User: The target is the lactose/cellobiose-specific IIB subunit of a PTS system from Olsenella profusa.

Target sequence: MRKVYLFCSAGMSTSMLAQRMQAVADEHEIPVRVDAFSVKQVDDICASDHPDVMLIGPQARFMYDSIHERHPDIPCAVIDQDDYGSLNGDRVLRQAIYLLKHEKQEGRA

Starting minibinder: SLLERFKARQEALLERARRLAAEGGGELTEEQYREIFAASREAEREVLARSGDPELRRRAREERRRIHSVVDQLAPN

In silico complex, binder last:
Amino acid sequence: MRKVYLFCSAGMSTSMLAQRMQAVADEHEIPVRVDAFSVKQVDDICASDHPDVMLIGPQARFMYDSIHERHPDIPCAVIDQDDYGSLNGDRVLRQAIYLLKHEKQEGRA
Amino acid sequence: SLLERFKARQEALLERARRLAAEGGGELTEEQYREIFAASREAEREVLARSGDPELRRRAREERRRIHSVVDQLAPN
Repeated sequence: MRKVYLFCSAGMSTSMLAQRMQAVADEHEIPVRVDAFSVKQVDDICASDHPDVMLIGPQARFMYDSIHERHPDIPCAVIDQDDYGSLNGDRVLRQAIYLLKHEKQEGRA
Repeated sequence: SLLERFKARQEALLERARRLAAEGGGELTEEQYREIFAASREAEREVLARSGDPELRRRAREERRRIHSVVDQLAPN
């Protein structure tokens, strides 16, 4: 079960996006767990639960470099603003899967 | 020492971040965050320019990451 974690500002939109991604994954029997967290929880979550992919909400993109520098072994990207605003779970899930596939040579989940 | 001066500068940046956040209702503005982050990285670049010692480089990076972990808690929501 691969862990796809979203890190954004606290708010319902990020949780709704994670729910939509999970629904798409369940429909296609893709073995991922999608959860949403505050961008301020990144270090605690990485220490305790070690996600396989981190997706940063567009409102927190200015923190991307700081987050990725502290966790360089975890694939990390910023969610596209249009996909985030439309809660496009399919496209954001596809982004996460792409990251998992292109980083698999170091992390054999 | 070079590392001790670097650590002191990182602590000063953290203290500046805390002071700015307190003045701003508990959070930095995005611009203030970017300025603190850039200053912290510039200080690291100065250390790397003055020493090729791998252990010193590792410890400087570790200290900067520690400070940025705390500064990220002051970022705007």

Advisor: All structures and binding outcomes here are computational predictions, with no assay behind them.

User: What does Gln73→Glu do in the binder's third helix?

Advisor: Predicted binding is far weaker. Gln73 hydrogen-bonds with the target's Lys40, in a pairing that involves both backbones, while the mutant has no reliable bound pose. Glutamate has a similar shape but is charged and cannot donate a side-chain hydrogen bond, which may explain the loss.

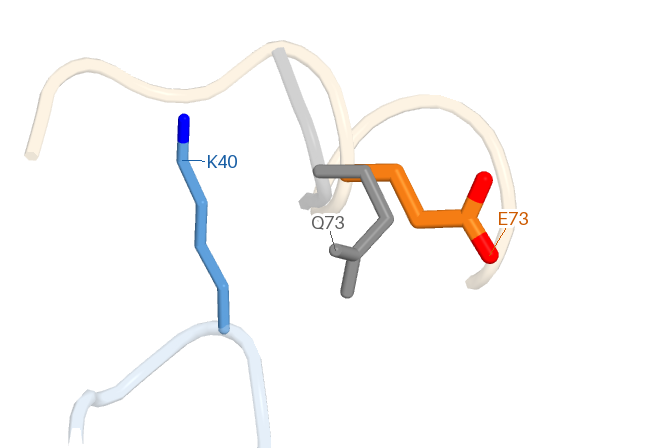
Gln73→Glu beside the target's Lys40, with the old side chain gray, the new one orange and target residues blue. These views use one predicted model apiece and draw its polar contacts as dashes; the text goes by what most predictions agree on, which may be fewer bonds.

User: What about Arg64→Leu in the same helix?

Advisor: This mutant is expected to be a weaker binder. Arg64 forms a salt bridge with the target's Glu69, which the shorter, uncharged leucine only grazes. The binder's His68 picks up a hydrogen bond to Glu69, apparently too little to compensate.

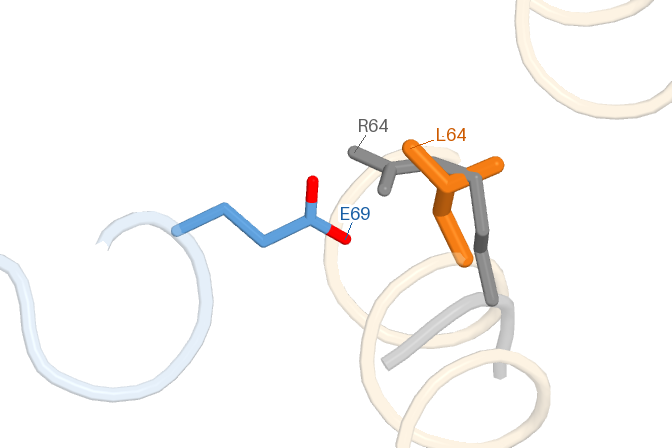
Arg64→Leu beside the target's Glu69.

User: And Glu27→Asp, in the loop before the second helix?

Advisor: Predicted affinity is lower. Aspartate keeps the salt bridge to the target's Lys40, but the binder's Arg65 loses its hydrogen bond to the backbone of the target's Glu69. Holding the bridge with a shorter side chain may pull the binder out of position.

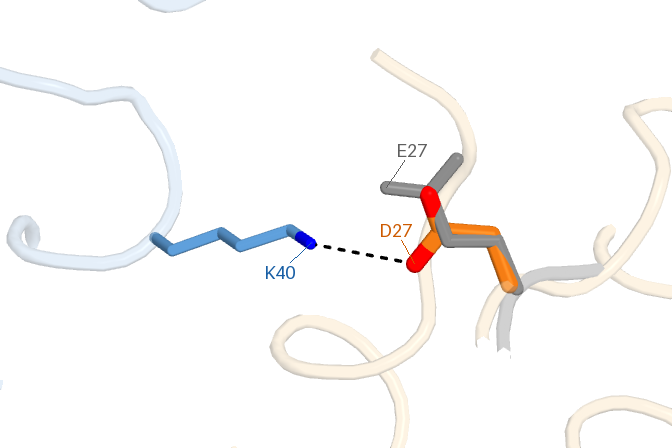
Glu27→Asp with the target's Lys40.

User: How does Glu30→Phe fare in the second helix?

Advisor: Predicted affinity is much lower. Glu30 rests against the target's Phe62, and with phenylalanine there, the complex cannot be modelled with confidence. Aromatic rings often pair well, but this spot may need a flexible side chain with a polar tip.

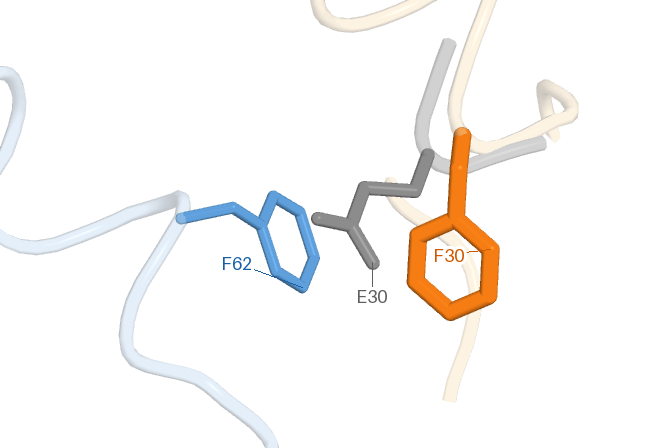
Glu30→Phe next to the target's Phe62.

User: What happens with His68→Glu in the third helix?

Advisor: The mutant is expected to bind far more weakly. His68 only brushes the target's Ser66 and Arg70, yet glutamate leaves no dependable pose. Those light contacts don't explain so large a loss, though repulsion from the target's nearby Glu69 could contribute.

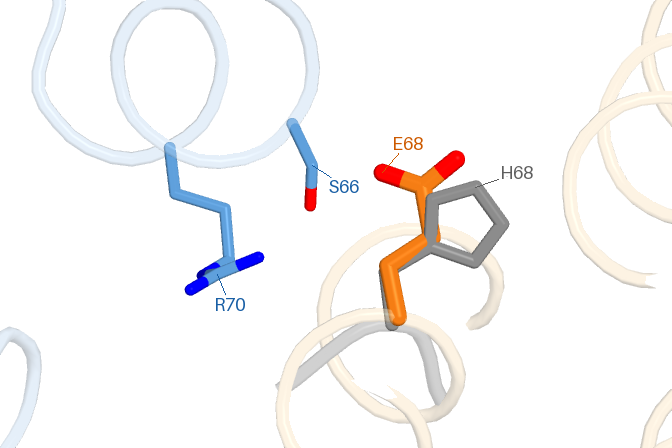
His68→Glu near the target's Ser66 and Arg70.

User: And Asp72→Arg, one turn further along?

Advisor: Predicted binding is much weaker. Asp72 sits against the target's Met63, hydrogen-bonds to its Ser66 and forms a salt bridge with its Arg70. The mutant has no convincing placement, probably because arginine brings extra bulk and a positive charge that Arg70 would repel.

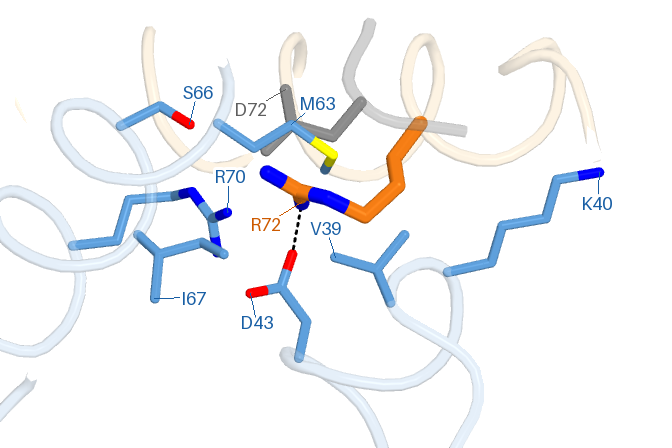
Asp72→Arg among target residues including Met63, Ser66 and Arg70.

User: What does Arg41→Gln do in the second helix?

Advisor: Predicted affinity is far lower. Like Arg64, the binder's Arg41 makes a salt bridge with the target's Glu69. Neutral glutamine cannot, and no trustworthy pose emerges, suggesting that this acidic part of the target favors positive partners.

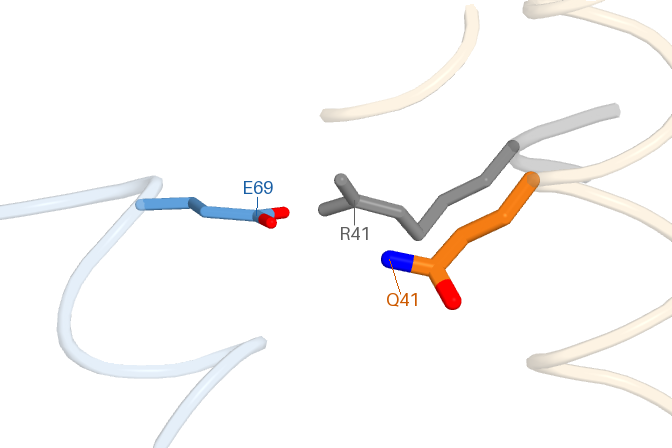
Arg41→Gln beside the target's Glu69.

User: How about Glu27→Gln in the loop?

Advisor: Predicted binding is stronger, and this mutant becomes the current lead. The salt bridge to the target's Lys40 gives way to a glancing contact, so the contacts alone don't account for the gain. Since aspartate keeps the bridge and does worse, an acid here may cost more than its bridge returns.

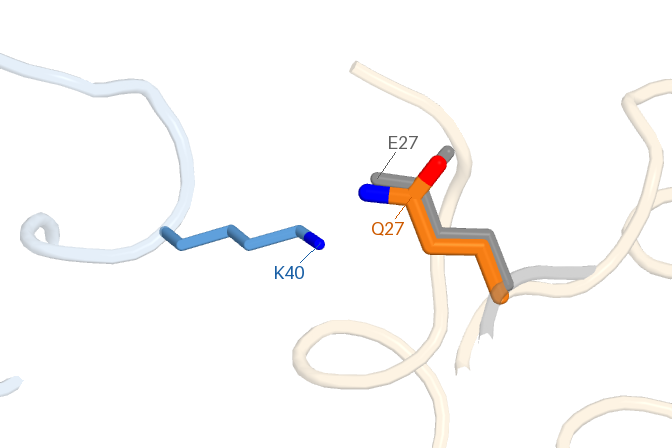
Glu27→Gln near the target's Lys40.

User: With Gln27 in place, what does His68→Met do?

Advisor: It is expected to be a stronger binder, so Met68 joins Gln27 in the current lead. Histidine lightly touches the target's Ser66, Glu69 and Arg70, and methionine skims just Ser66 and Arg70. The binder's Phe37 gains packing against Glu69, while its Ser69 loses packing against Arg70. A flexible, uncharged side chain may let its neighbors settle better.

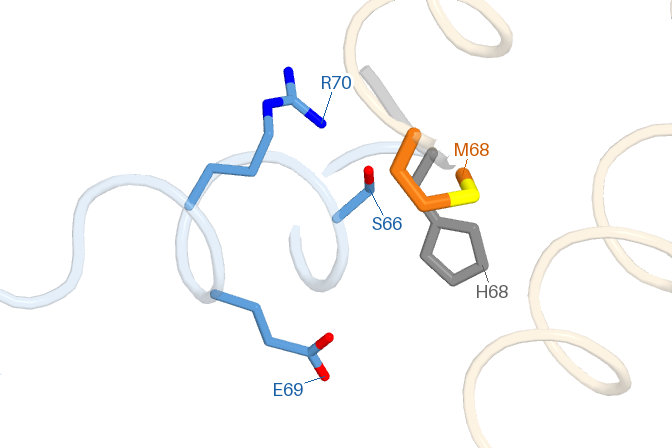
His68→Met with the target's Ser66, Glu69 and Arg70.

User: And Glu62→Lys in the binder's third helix?

Advisor: Predicted affinity is about the same, and the current lead stays. Neither side chain makes lasting contact with the target, which is probably why reversing the charge matters so little.

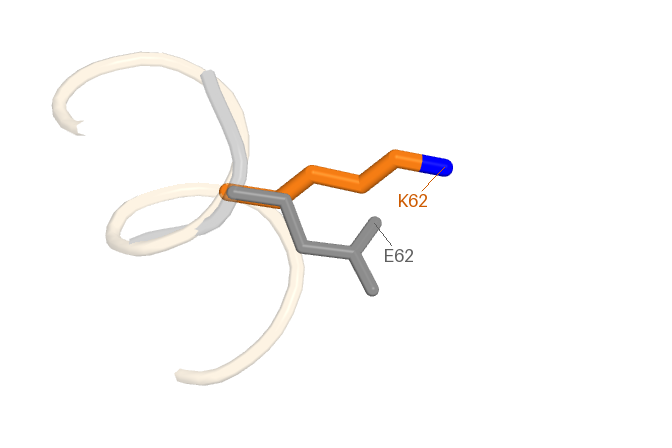
Glu62→Lys, with no target residue close enough to be drawn.

User: What about the binder's Ser69→Tyr?

Advisor: Predicted binding is far weaker. Ser69, in the third helix, hydrogen-bonds to the target's Asp43, whereas the mutant finds no reliable pose. Tyrosine also has a hydroxyl, but its ring carries it much further out and probably crowds the interface.

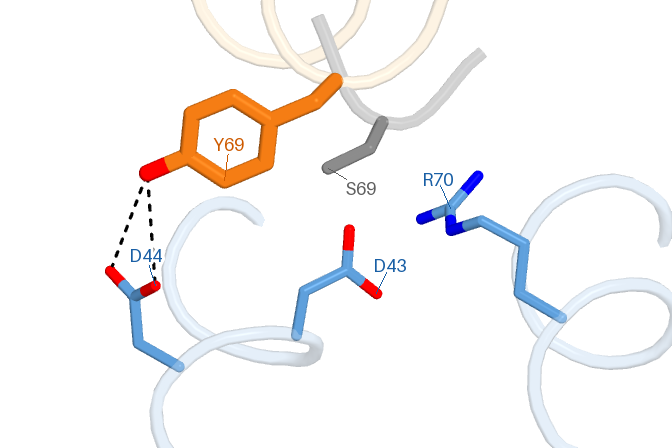
Ser69→Tyr near the target's Asp43, Asp44 and Arg70.

User: How does Arg5→Glu fare in the first helix?

Advisor: Predicted binding is essentially unchanged, so the change is not kept. The position has no steady contact with the target before or after, and its charge seems unimportant to the interface.

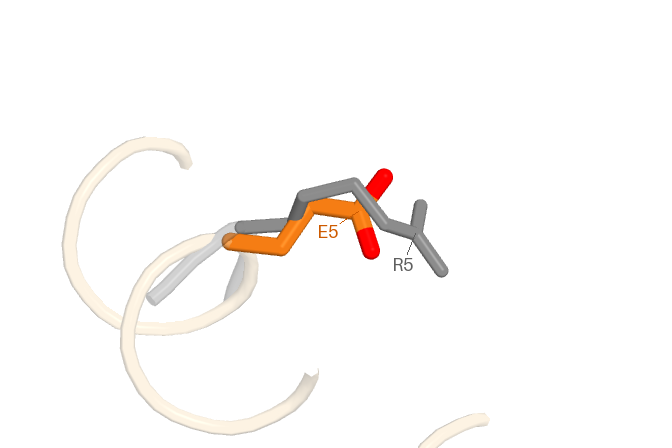
Arg5→Glu, with no target residue within drawing range.

User: What if Arg5→Glu comes with Phe37→Tyr and Arg50→Leu, both in the second helix?

Advisor: The mutant is expected to bind about as well as the current lead, which stays. Tyr37 keeps phenylalanine's packing against the target's Asp65, Ser66 and Glu69 and adds a hydrogen bond to Glu69. Meanwhile, the binder's Arg41 loses a salt bridge it makes with Asp65 in the current lead, so gain and loss may cancel. Positions 5 and 50 remain clear of the target.

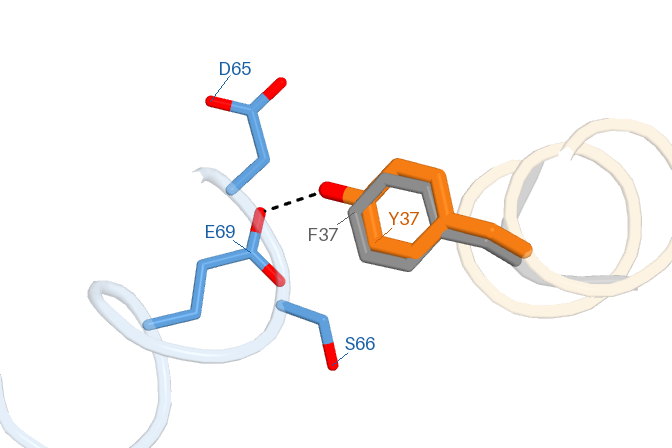
Phe37→Tyr against the target's Asp65, Ser66 and Glu69.

User: And Asp72→Ile in the third helix?

Advisor: Predicted affinity is much lower, and the bound pose becomes uncertain. Isoleucine might suit the target's greasy Met63, but it cannot reproduce aspartate's hydrogen bond to Ser66 or salt bridge to Arg70. Those polar links likely matter more than added hydrophobic surface.

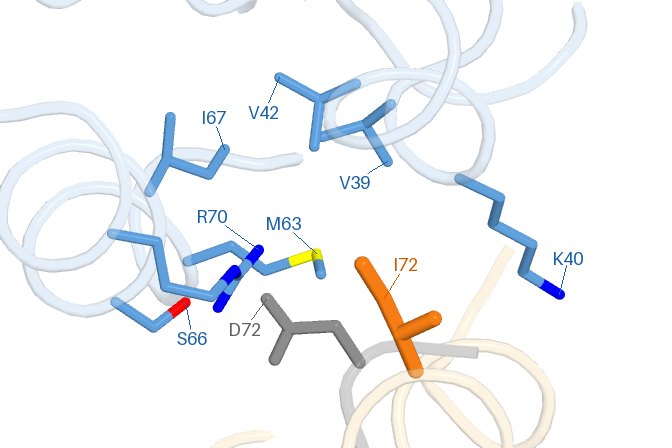
Asp72→Ile among target residues including Met63, Ser66 and Arg70.

User: What do Glu30→Arg, Phe37→Tyr and Glu62→Lys do together?

Advisor: Predicted affinity is higher, and all three pass into the current lead. Arg30 preserves the packing against the target's Phe62 and adds a hydrogen bond to the backbone of its Gln59. Tyr37 again hydrogen-bonds to the target's Glu69, and Lys62 makes no steady contact. Elsewhere in the binder, Arg65 gains a hydrogen bond to that glutamate's backbone, and Arg41 loses its bridge to the target's Asp65.

Arg30 is a tempting explanation, since the other changes appear in mutants with no predicted gain. It is never tried alone, however, so the credit belongs to the combination.

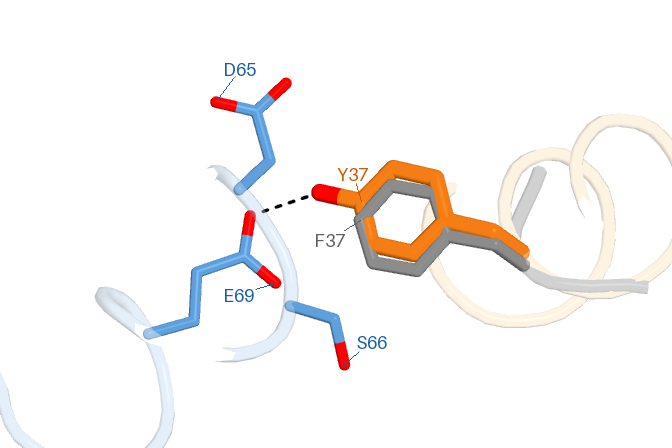
Phe37→Tyr alongside the target's Asp65, Ser66 and Glu69.

User: How about Arg64→Asn in the third helix?

Advisor: This is expected to be a much weaker binder. The salt bridge to the target's Glu69 disappears, and asparagine makes no lasting contact. The binder's Arg65 and Asp72 also lose their hydrogen bonds to the target's Glu69 backbone and Ser66, respectively. New contacts, from the binder's Tyr33 to Ser66 and its Met68 to the target's Arg70, don't make up the difference. As with leucine, the likely problem is losing arginine's reach and charge.

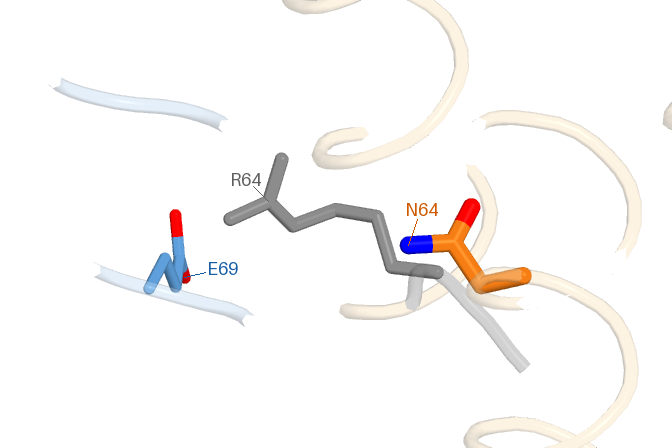
Arg64→Asn near the target's Glu69.

User: And Asp72→Leu?

Advisor: Predicted binding is far weaker, with no credible pose. Leucine is close to aspartate in shape but lacks the carboxylate that engages the target's Ser66 and Arg70. Together with the arginine and isoleucine mutants, this points to a need for that acidic group.

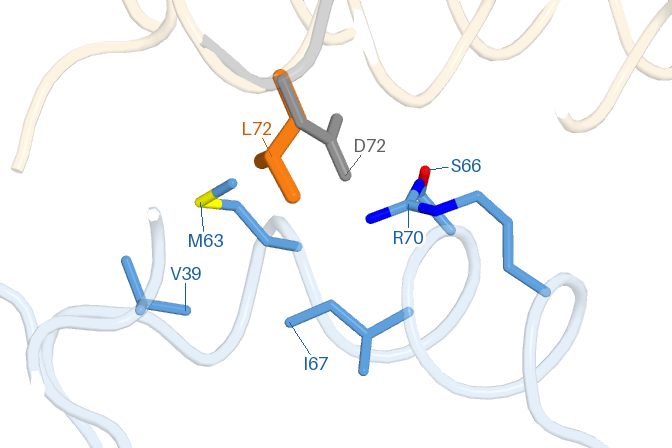
Asp72→Leu laid onto the earlier design's pose, near the target's Met63, Ser66 and Arg70.

User: What happens with Tyr37→Arg, Arg65→Tyr and Met68→Tyr together?

Advisor: Predicted affinity is far lower. Arg37 still lies against the target's Ser66 and hydrogen-bonds to the backbone of its Phe62, but gives up tyrosine's contacts with Asp65 and Glu69. Tyr65 keeps the hydrogen bond to the target's Glu69 backbone and the packing against Arg70, and also leans on Glu69. Tyr68 settles against the target's Ser66 and no longer touches Arg70. Losing the ring at 37 or adding bulk to the third helix could be responsible, but no single change can be blamed.

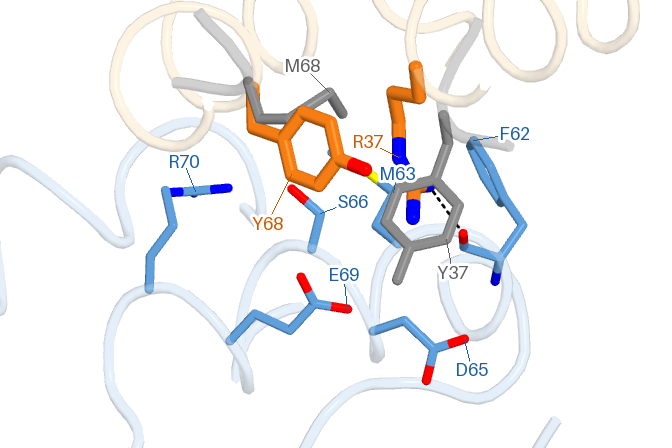
Tyr37→Arg and Met68→Tyr with the target's Phe62, Met63, Asp65, Ser66, Glu69 and Arg70.

User: Which design comes out best overall?

Advisor: The current lead, carrying Glu27→Gln, Glu30→Arg, Phe37→Tyr, Glu62→Lys and His68→Met. Its predicted binding is far stronger than the starting design's, and its interface is modelled with confidence.

Final sequence: SLLERFKARQEALLERARRLAAEGGGQLTREQYREIYAASREAEREVLARSGDPELRRRARKERRRIMSVVDQLAPN

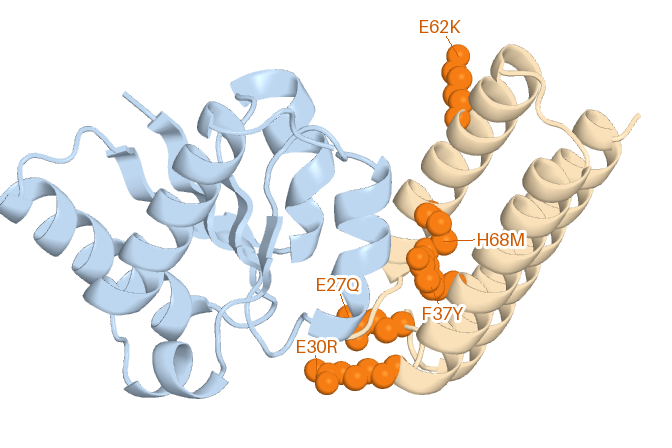
The whole final complex, with the target pale blue, the binder pale orange and side chains that differ from the start as orange spheres.

User: What does this target want from a binder?

Advisor: The predictions favor precisely placed polar side chains on the binder's third helix. These are aspartate at 72 for the target's Ser66 and Arg70, arginine at 64 for its Glu69, a small serine at 69 for its Asp43 and neutral glutamine at 73 for its Lys40. The binder's Arg65 also holds the target's Glu69 backbone and Arg70, though it is never changed alone.

On the second helix, they favor phenylalanine or tyrosine at 37, lying across the target's Asp65, Ser66 and Glu69, and a long, polar side chain such as arginine at 30, beside its Phe62. Arg41 looks worth keeping, although it is not among the final design's main contacts. The binder's Tyr33, Ala75 and Pro76 cover the target's patch around Phe62 and Met63, but alternatives to them are untested. At the margins, uncharged Gln27 and Met68 are preferred, while binder positions 5, 50 and 62 seem tolerant.

The predictions argue against acids at binder positions 27, 68 and 73, phenylalanine at 30, tyrosine at 69, shorter neutral replacements for Arg41 or Arg64, and hydrophobic or positive replacements for Asp72.